The target is a nucleotidyltransferase-like protein from Cohnella.

Target sequence: MLNLPESIMERIISILSKERNVEKVILFGSRARGDARSNSDIDLALIGDNIPLSLHTKLRDNVGLYSLDIVRMNELDDELLLESINKDGILLYSRDEAAALAPHG

Starting nanobody (both chains are numbered sequentially): QVQLVETGGGLVQPGGSLKLSCAASGSTVSDLLMGWYRQAPGKQRELVATMFPGGNTYSEDSVKGRFTISRDNAKNTVYLQMNSLKPEDTAVYYCNADDLRRGGVDYWGQGTQVTVSS

A model of the two together, with the target as the first chain:
């Protein structure tokens, strides 16, 4: 189990899914590994281009006392962190869209 | 440039099995977040199953226990084993690859049709 209230996870996904530029959301870190404590960070990796930084503040304001660590995959240059995401990641959300004749946006 | 080619679709009776293949070129499948998606007529494309570079997998609830994603690194190919097929599984199945090292640049195959009908 992620050791996280379902209502917190639902709020996170609700906020992220409304942002068109978020294509995928990956949970990583101790909660993805299954060894999280109640006070562990919520570690999220966001896939997408031009994701507004104001989204980070909105998320932090909606997770109560939990600490949130947000990684933007298009800016990631930390090899150890990338290895952690590759090893332990859990896909929480992928944007559902019909195939389009042109790039979606 | 990563290219993905799906094969293995076809017509099958309810309760039957199919194994889809996604052959990749231009990158190594064990370095990519690989996924299978499907799109039924008149519906949006939906996630079916994924596999992370480290081997963790996920399957949607509607296919859990029936569909299994796997890979063969020597052939640079990802598979979707589909068992106990139902008419509701009828769709075009797409392979997707996401390069997490490049910030999540993704690539799509052209798709393969699966039709479950008597």
């Amino acid at each position: 189990m992620l050791n996280l209230p379902e209502s917190i996870m639902e709020r996170i996904i609700s906020i992220l899914s409304k942002e068109r530029n978020v294509e995928k959301v990956i949970l990583f870190g101790s909660r993805a590994r299954g060894d999280a404590r109640s006070n562990s960070d919520i570690d999220l990796a966001l896939i997408g281009d031009n994701i507004p930084l104001s989204l980070h503040t909105k998320l932090r304001d909606n997770v109560g006392l939990y600490s949130l660590d947000i990684v933007r995959m298009n800016e990631l240059d930390d090899e150890l962190l990338l290895e952690s995401i590759n090893k332990d990641g859990i896909l929480l959300y992928s944007r559902d869209e019909a195939a389009a004749l042109a790039p979606h946006g | 440039q990563v290219q993905l080619v799906e094969t293995g679709g076809g017509l099958v009776q309810p309760g039957g099995s199919l194994k889809l293949s996604c052959a990749a070129s231009g990158s190594t499948v064990s370095d990519l977040l690989m996924g299978w998606y499907r799109q039924a007529p008149g519906k949006q494309r939906e996630l079916v199953a994924t596999m992370f570079p480290g081997g963790n997998t996920y399957s949607e609830d509607s296919v859990k226990g029936r569909f299994t994603i796997s890979r063969d690194n020597a052939k640079n190919t990802v598979y979707l084993q589909m068992n106990s097929l139902k008419p509701e599984d009828t769709a075009v199945y797409y392979c997707n690859a996401d390069d997490l090292r490049r910030g999540g640049v993704d690539y799509w195959g052209q798709g393969t049709q699966v039709t479950v009908s008597s």

All structures and outcomes here reflect a model's prediction of the interface rather than a laboratory measurement.

D98, in the binder's CDR3, forms a salt bridge with the target's K24. What does D98W do?

Result: The change is predicted to weaken binding. Tryptophan rests against the target's K24 and I47, and binder R45 pairs with target D96, but the original salt bridge goes, as does binder N96's hydrogen bond to K24. The new contacts apparently cannot repay these losses.

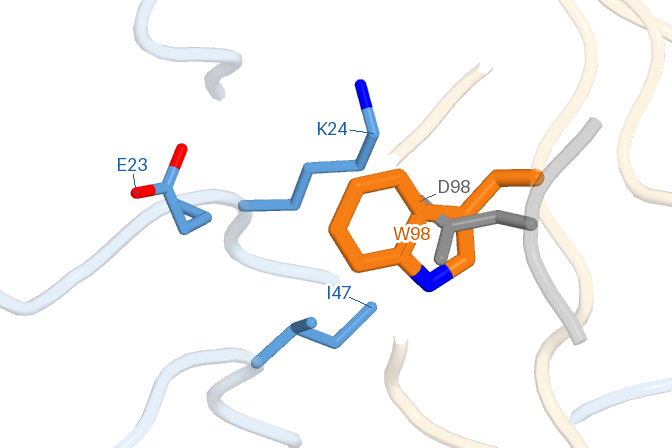
D98W near target E23, K24 and I47, with the old side chain gray, the new one orange and target residues blue. These views use one predicted model apiece and draw its polar contacts as dashes; some don't hold up in repeat predictions, and the text doesn't count them.

Also in CDR3, L100 lies against the target's I26 and I47. How does L100I compare?

Result: This variant is expected to be a weaker binder, and its placement is uncertain. Both side chains are hydrophobic, so isoleucine's earlier branch point may be a poorer fit.

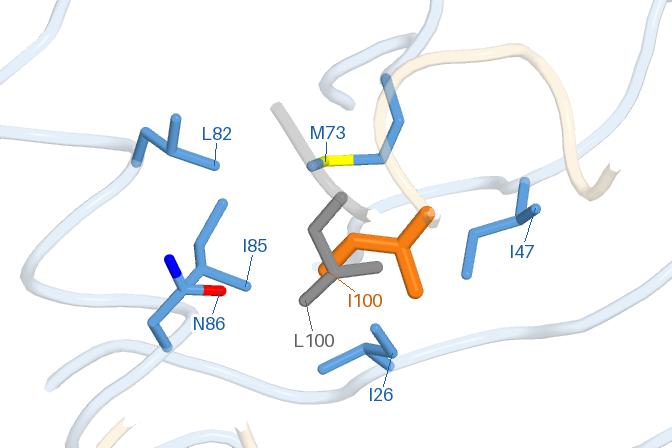
L100I near target I26, I47 and L82.

F52, in CDR2, covers the target's I26, G89, I90 and L91. What follows from F52L?

Result: The modelled interaction gets much weaker, with no reliable pose. Leucine probably fills less of this largely nonpolar patch than the flat ring does.

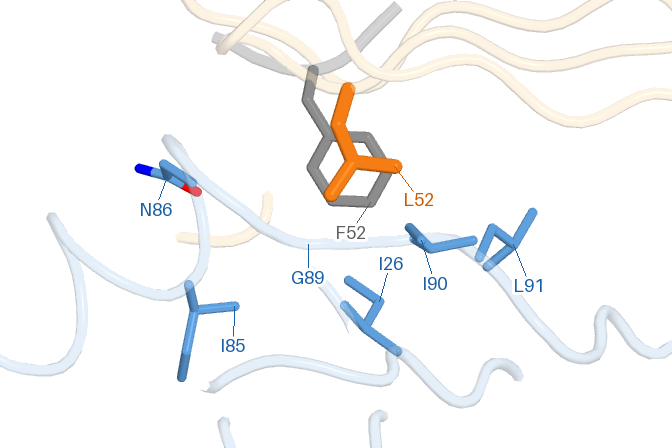
F52L near target I26, G89, I90 and L91.

What if the same phenylalanine, on the same patch, is enlarged by F52W?

Result: The change is predicted to be strongly deleterious, and the pose is again uncertain. Since smaller and larger replacements both fare badly, the site seems to select for phenylalanine's shape.

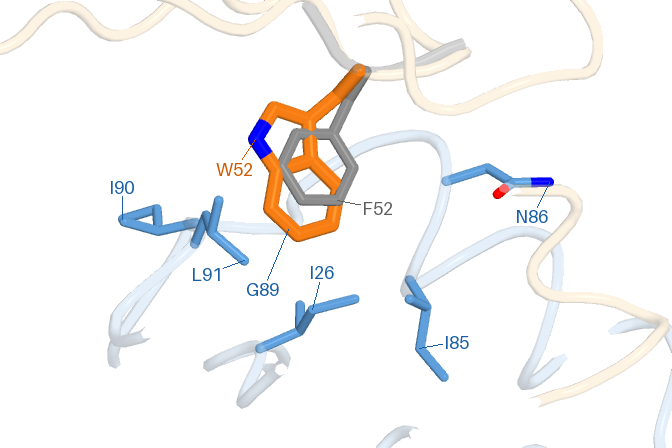
F52W, laid onto the baseline pose, near target I26, G89, I90 and L91.

Next along CDR2, P53 touches the target's N86. How does P53G fare?

Result: It is predicted to be neutral, so the starting design remains the baseline. Glycine's backbone hydrogen-bonds to N86, which binder S30 and L100 also reach. Binder N96 loses its bond to target K24, however, and binder R101 leaves target L82. Gains and losses may cancel.

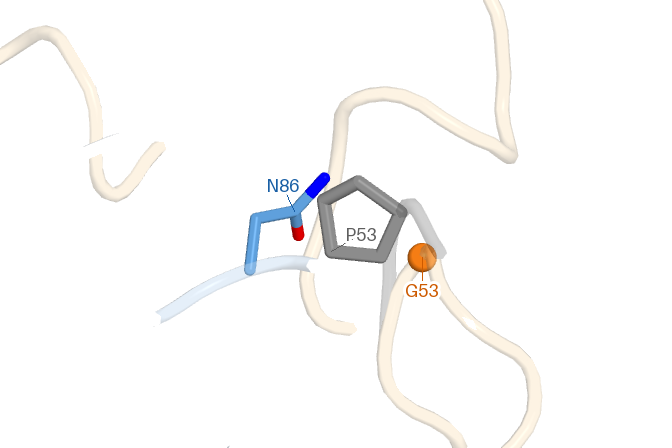
P53G beside target N86.

The backbone of the binder's G54 hydrogen-bonds to that of the target's N86. What is the effect of G54T?

Result: It is predicted to weaken binding sharply, leaving no dependable pose. This close approach may need glycine's small size or its access to unusual backbone angles.

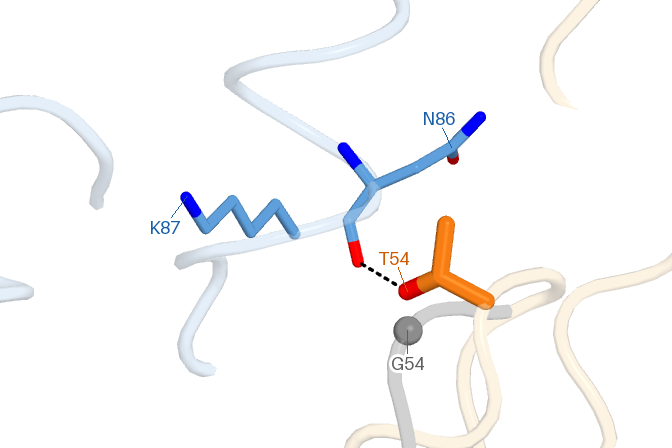
G54T near target N86 and K87.

D106, in CDR3, only grazes the target's K24. What happens when D106K reverses its charge?

Result: The modelled interaction gets stronger, and this variant becomes the baseline. Lysine forms a salt bridge with the target's E23, which probably outweighs having the like charge of K24 nearby. Framework Y37 also takes over from binder N96 in hydrogen-bonding to K24.

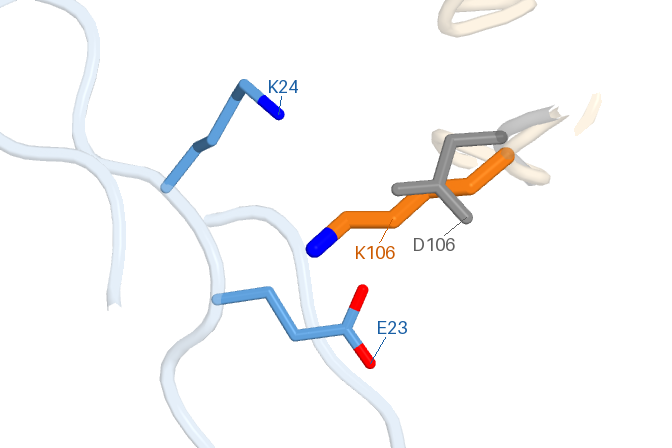
D106K near target E23 and K24.

In CDR2, N56 donates a hydrogen bond to the target's backbone, at K87 in the starting design. What does N56Y do?

Result: A much weaker binder is expected, and the model cannot place it with confidence. Tyrosine is probably too bulky to replace a small amide so close to the backbone.

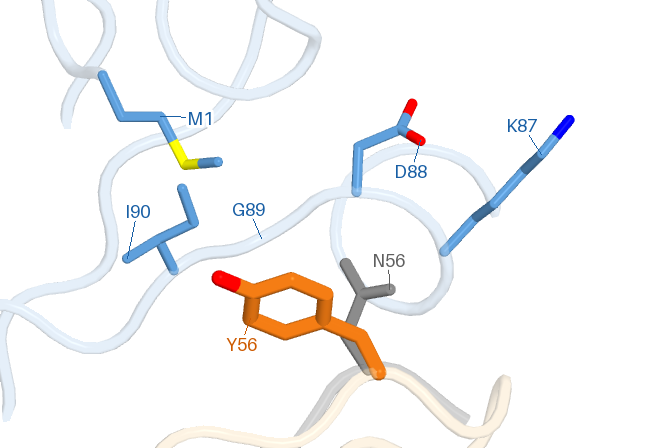
N56Y near target K87, D88 and G89.

The binder's N96, at the base of CDR3, now only brushes the target's K24. How does N96P compare?

Result: It is predicted to be strongly deleterious. Proline makes no consistent target contact, but so little contact is at stake that this hardly explains the drop. Its ring and missing backbone NH may distort the strand supporting CDR3.

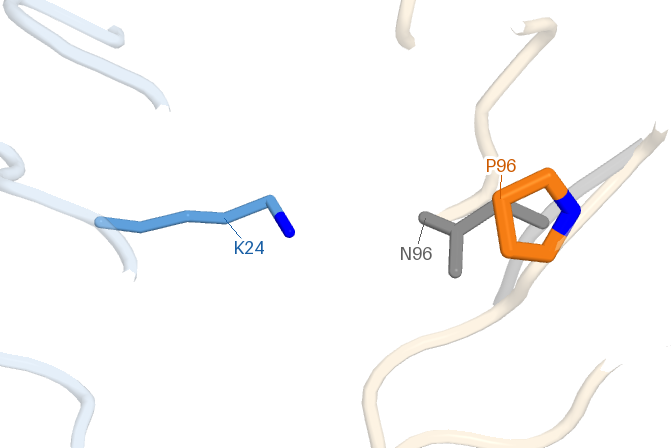
N96P near target K24.

The binder's D98 still lies against the target's K24 and forms a salt bridge with it. What comes of D98Y?

Result: The change is predicted to strengthen binding and joins D106K in the baseline. The ring rests on the target's K24 and I47 while the hydroxyl hydrogen-bonds to E23, and binder K106 no longer sits close to K24. Tryptophan makes similar ring contacts without the E23 bond, so the hydroxyl may be the difference, although D98W is tested without K106.

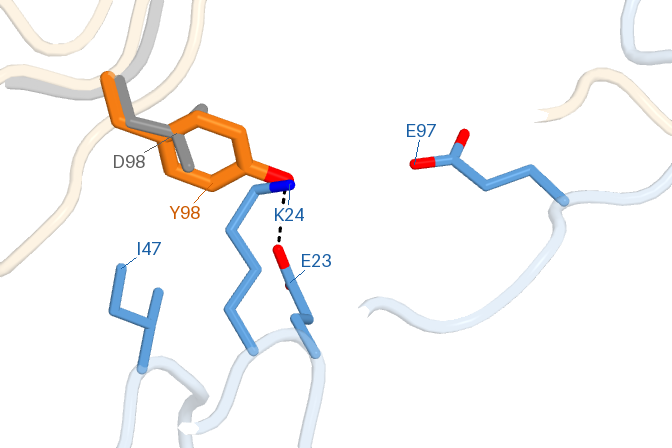
D98Y near target E23, K24, I47 and E97.

With the binder's Y98 now contacting the target's E23, K24 and I47, what does Y98L do?

Result: The modelled interaction gets weaker, so tyrosine stays. Leucine keeps K24 but loses I47 and the E23 bond, and a new hydrogen bond from binder R45 to target H104 does not appear to compensate. The position seems to reward both reach and a polar tip.

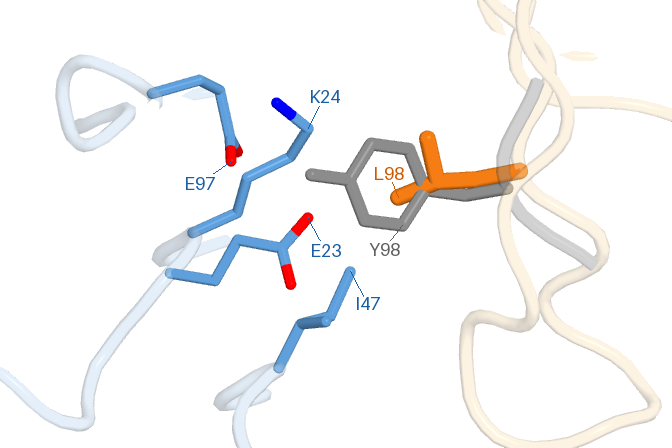
Y98L near target E23, K24, I47 and E97.

R101, in CDR3, forms a salt bridge with the target's E79. How does R101N fare?

Result: Predicted binding is about the same, and the baseline keeps arginine. Asparagine hydrogen-bonds to the target's N86 instead, while binder L100 trades target I47 for N86. The salt bridge appears replaceable.

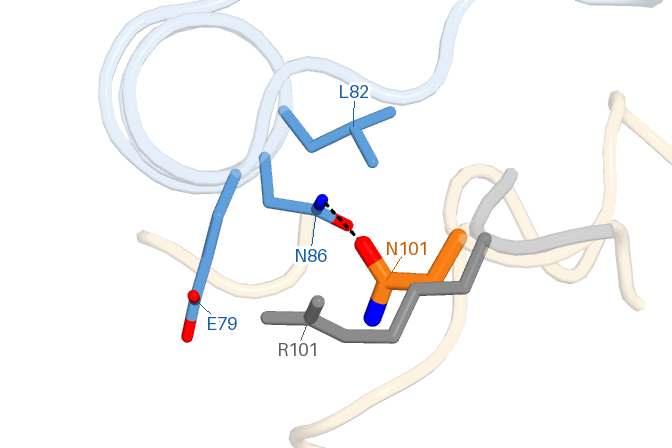
R101N near target E79, L82 and N86.

G103, also in CDR3, just skims the target's M73 and N74. What is the effect of G103T?

Result: This variant is expected to be a far weaker binder. Threonine sits against both residues and binder Y98 gains contact with target E23, but binder L100 loses target I47. A branched side chain may bend the loop out of position, despite the added contact.

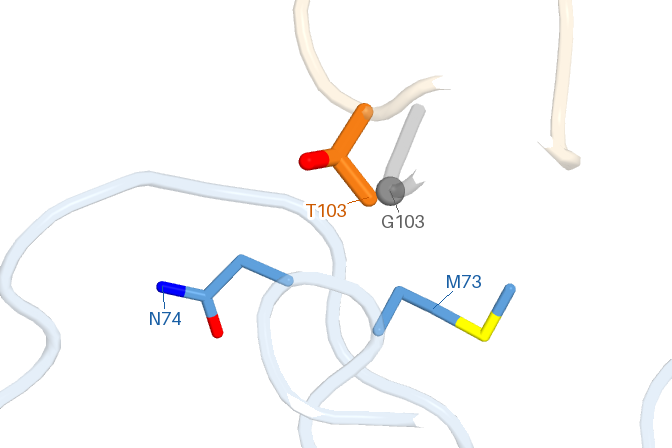
G103T near target M73 and N74.

In the baseline, the binder's K106 forms salt bridges with the target's E23 and E97. What follows from K106S?

Result: It is predicted to weaken binding greatly. Serine holds no lasting contact with the target, presumably because it lacks the length and charge to engage these glutamates.

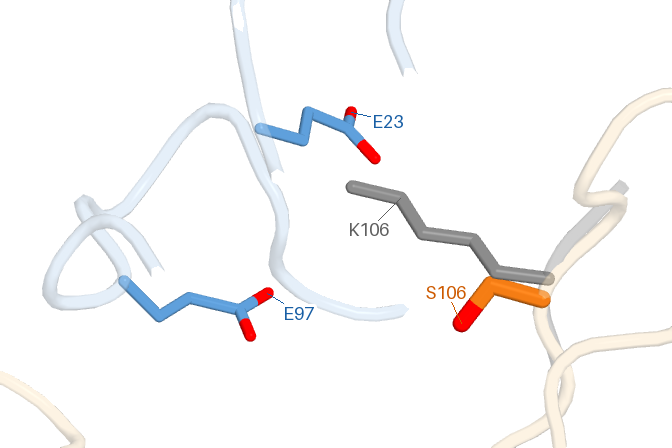
K106S near target E23 and E97.

What if K106D replaces that lysine, paired with E23 and E97, with the original aspartate while Y98 stays?

Result: The modelled interaction gets far weaker. The pose shifts, with aspartate pairing with target K24 and binder Y58 meeting target I90. Framework Y37 loses its bond to K24, and framework Q44 and R45 lose contacts with target E97. The nearby glutamates probably repel an acid, and Y98's benefit may depend on K106.

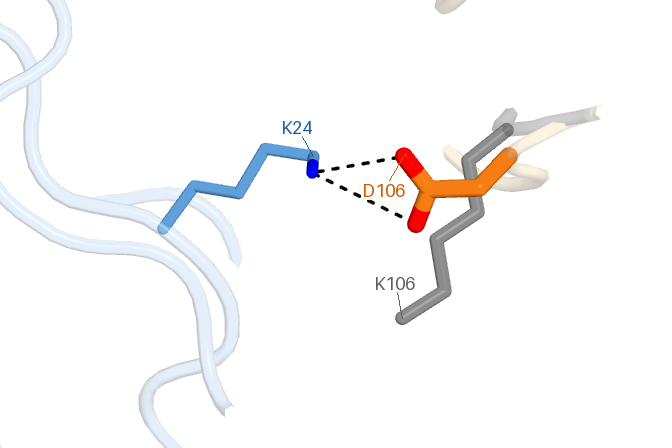
K106D near target K24, with the previous binder laid onto the new pose.

The binder's R101 remains paired with the target's E79. How does R101K, which keeps the charge, compare?

Result: The change is predicted to be neutral and is not carried forward. Lysine lies against the target's L82 without the salt bridge, again suggesting that pairing with E79 is optional.

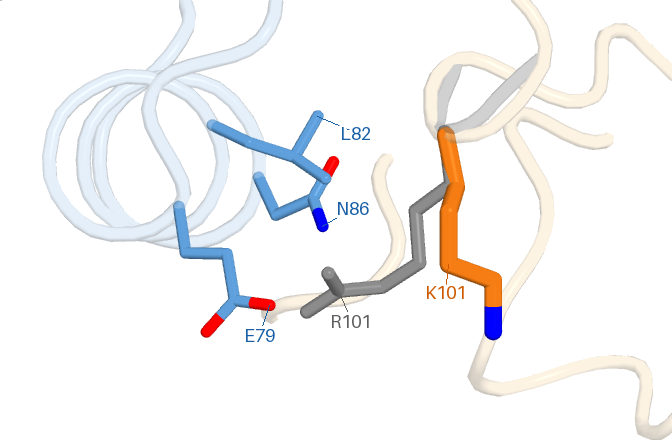
R101K near target E79, L82 and N86.

The best design overall carries D98Y and D106K. It is expected to be a far stronger binder than the starting nanobody, and its interface is modelled with confidence.

Final sequence: QVQLVETGGGLVQPGGSLKLSCAASGSTVSDLLMGWYRQAPGKQRELVATMFPGGNTYSEDSVKGRFTISRDNAKNTVYLQMNSLKPEDTAVYYCNAYDLRRGGVKYWGQGTQVTVSS

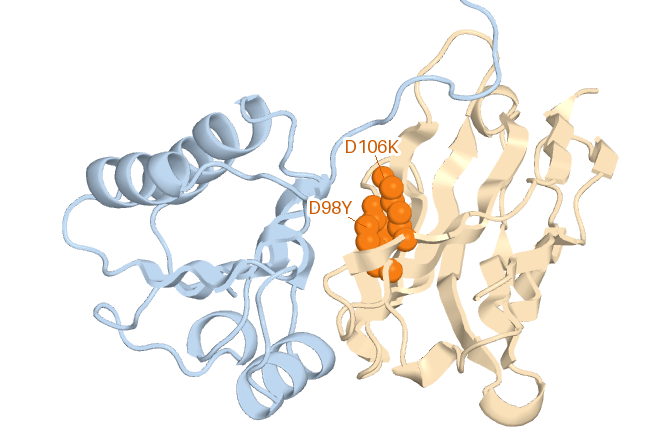
The final complex, with the target pale blue, the binder pale orange and the D98Y and D106K side chains as orange spheres.

Against this target, the predictions favor a long, positive side chain at binder position 106, reaching target E23 and E97, together with tyrosine at 98, which covers target K24 and I47 and hydrogen-bonds to E23. They favor phenylalanine at 52 on the target's I26, G89, I90 and L91, and leucine at 100 against its I47. The binder's G54 and N56 seem suited to the target backbone from N86 to G89, while framework Y37, Q44 and R45 add contacts around target K24 and E97. Binder position 53 tolerates glycine, and 101 tolerates asparagine or lysine.

The predictions argue against serine or aspartate at 106, tryptophan or leucine at 52 or 98, isoleucine at 100, tyrosine at 56, proline at 96, and threonine in place of the glycines at 54 and 103.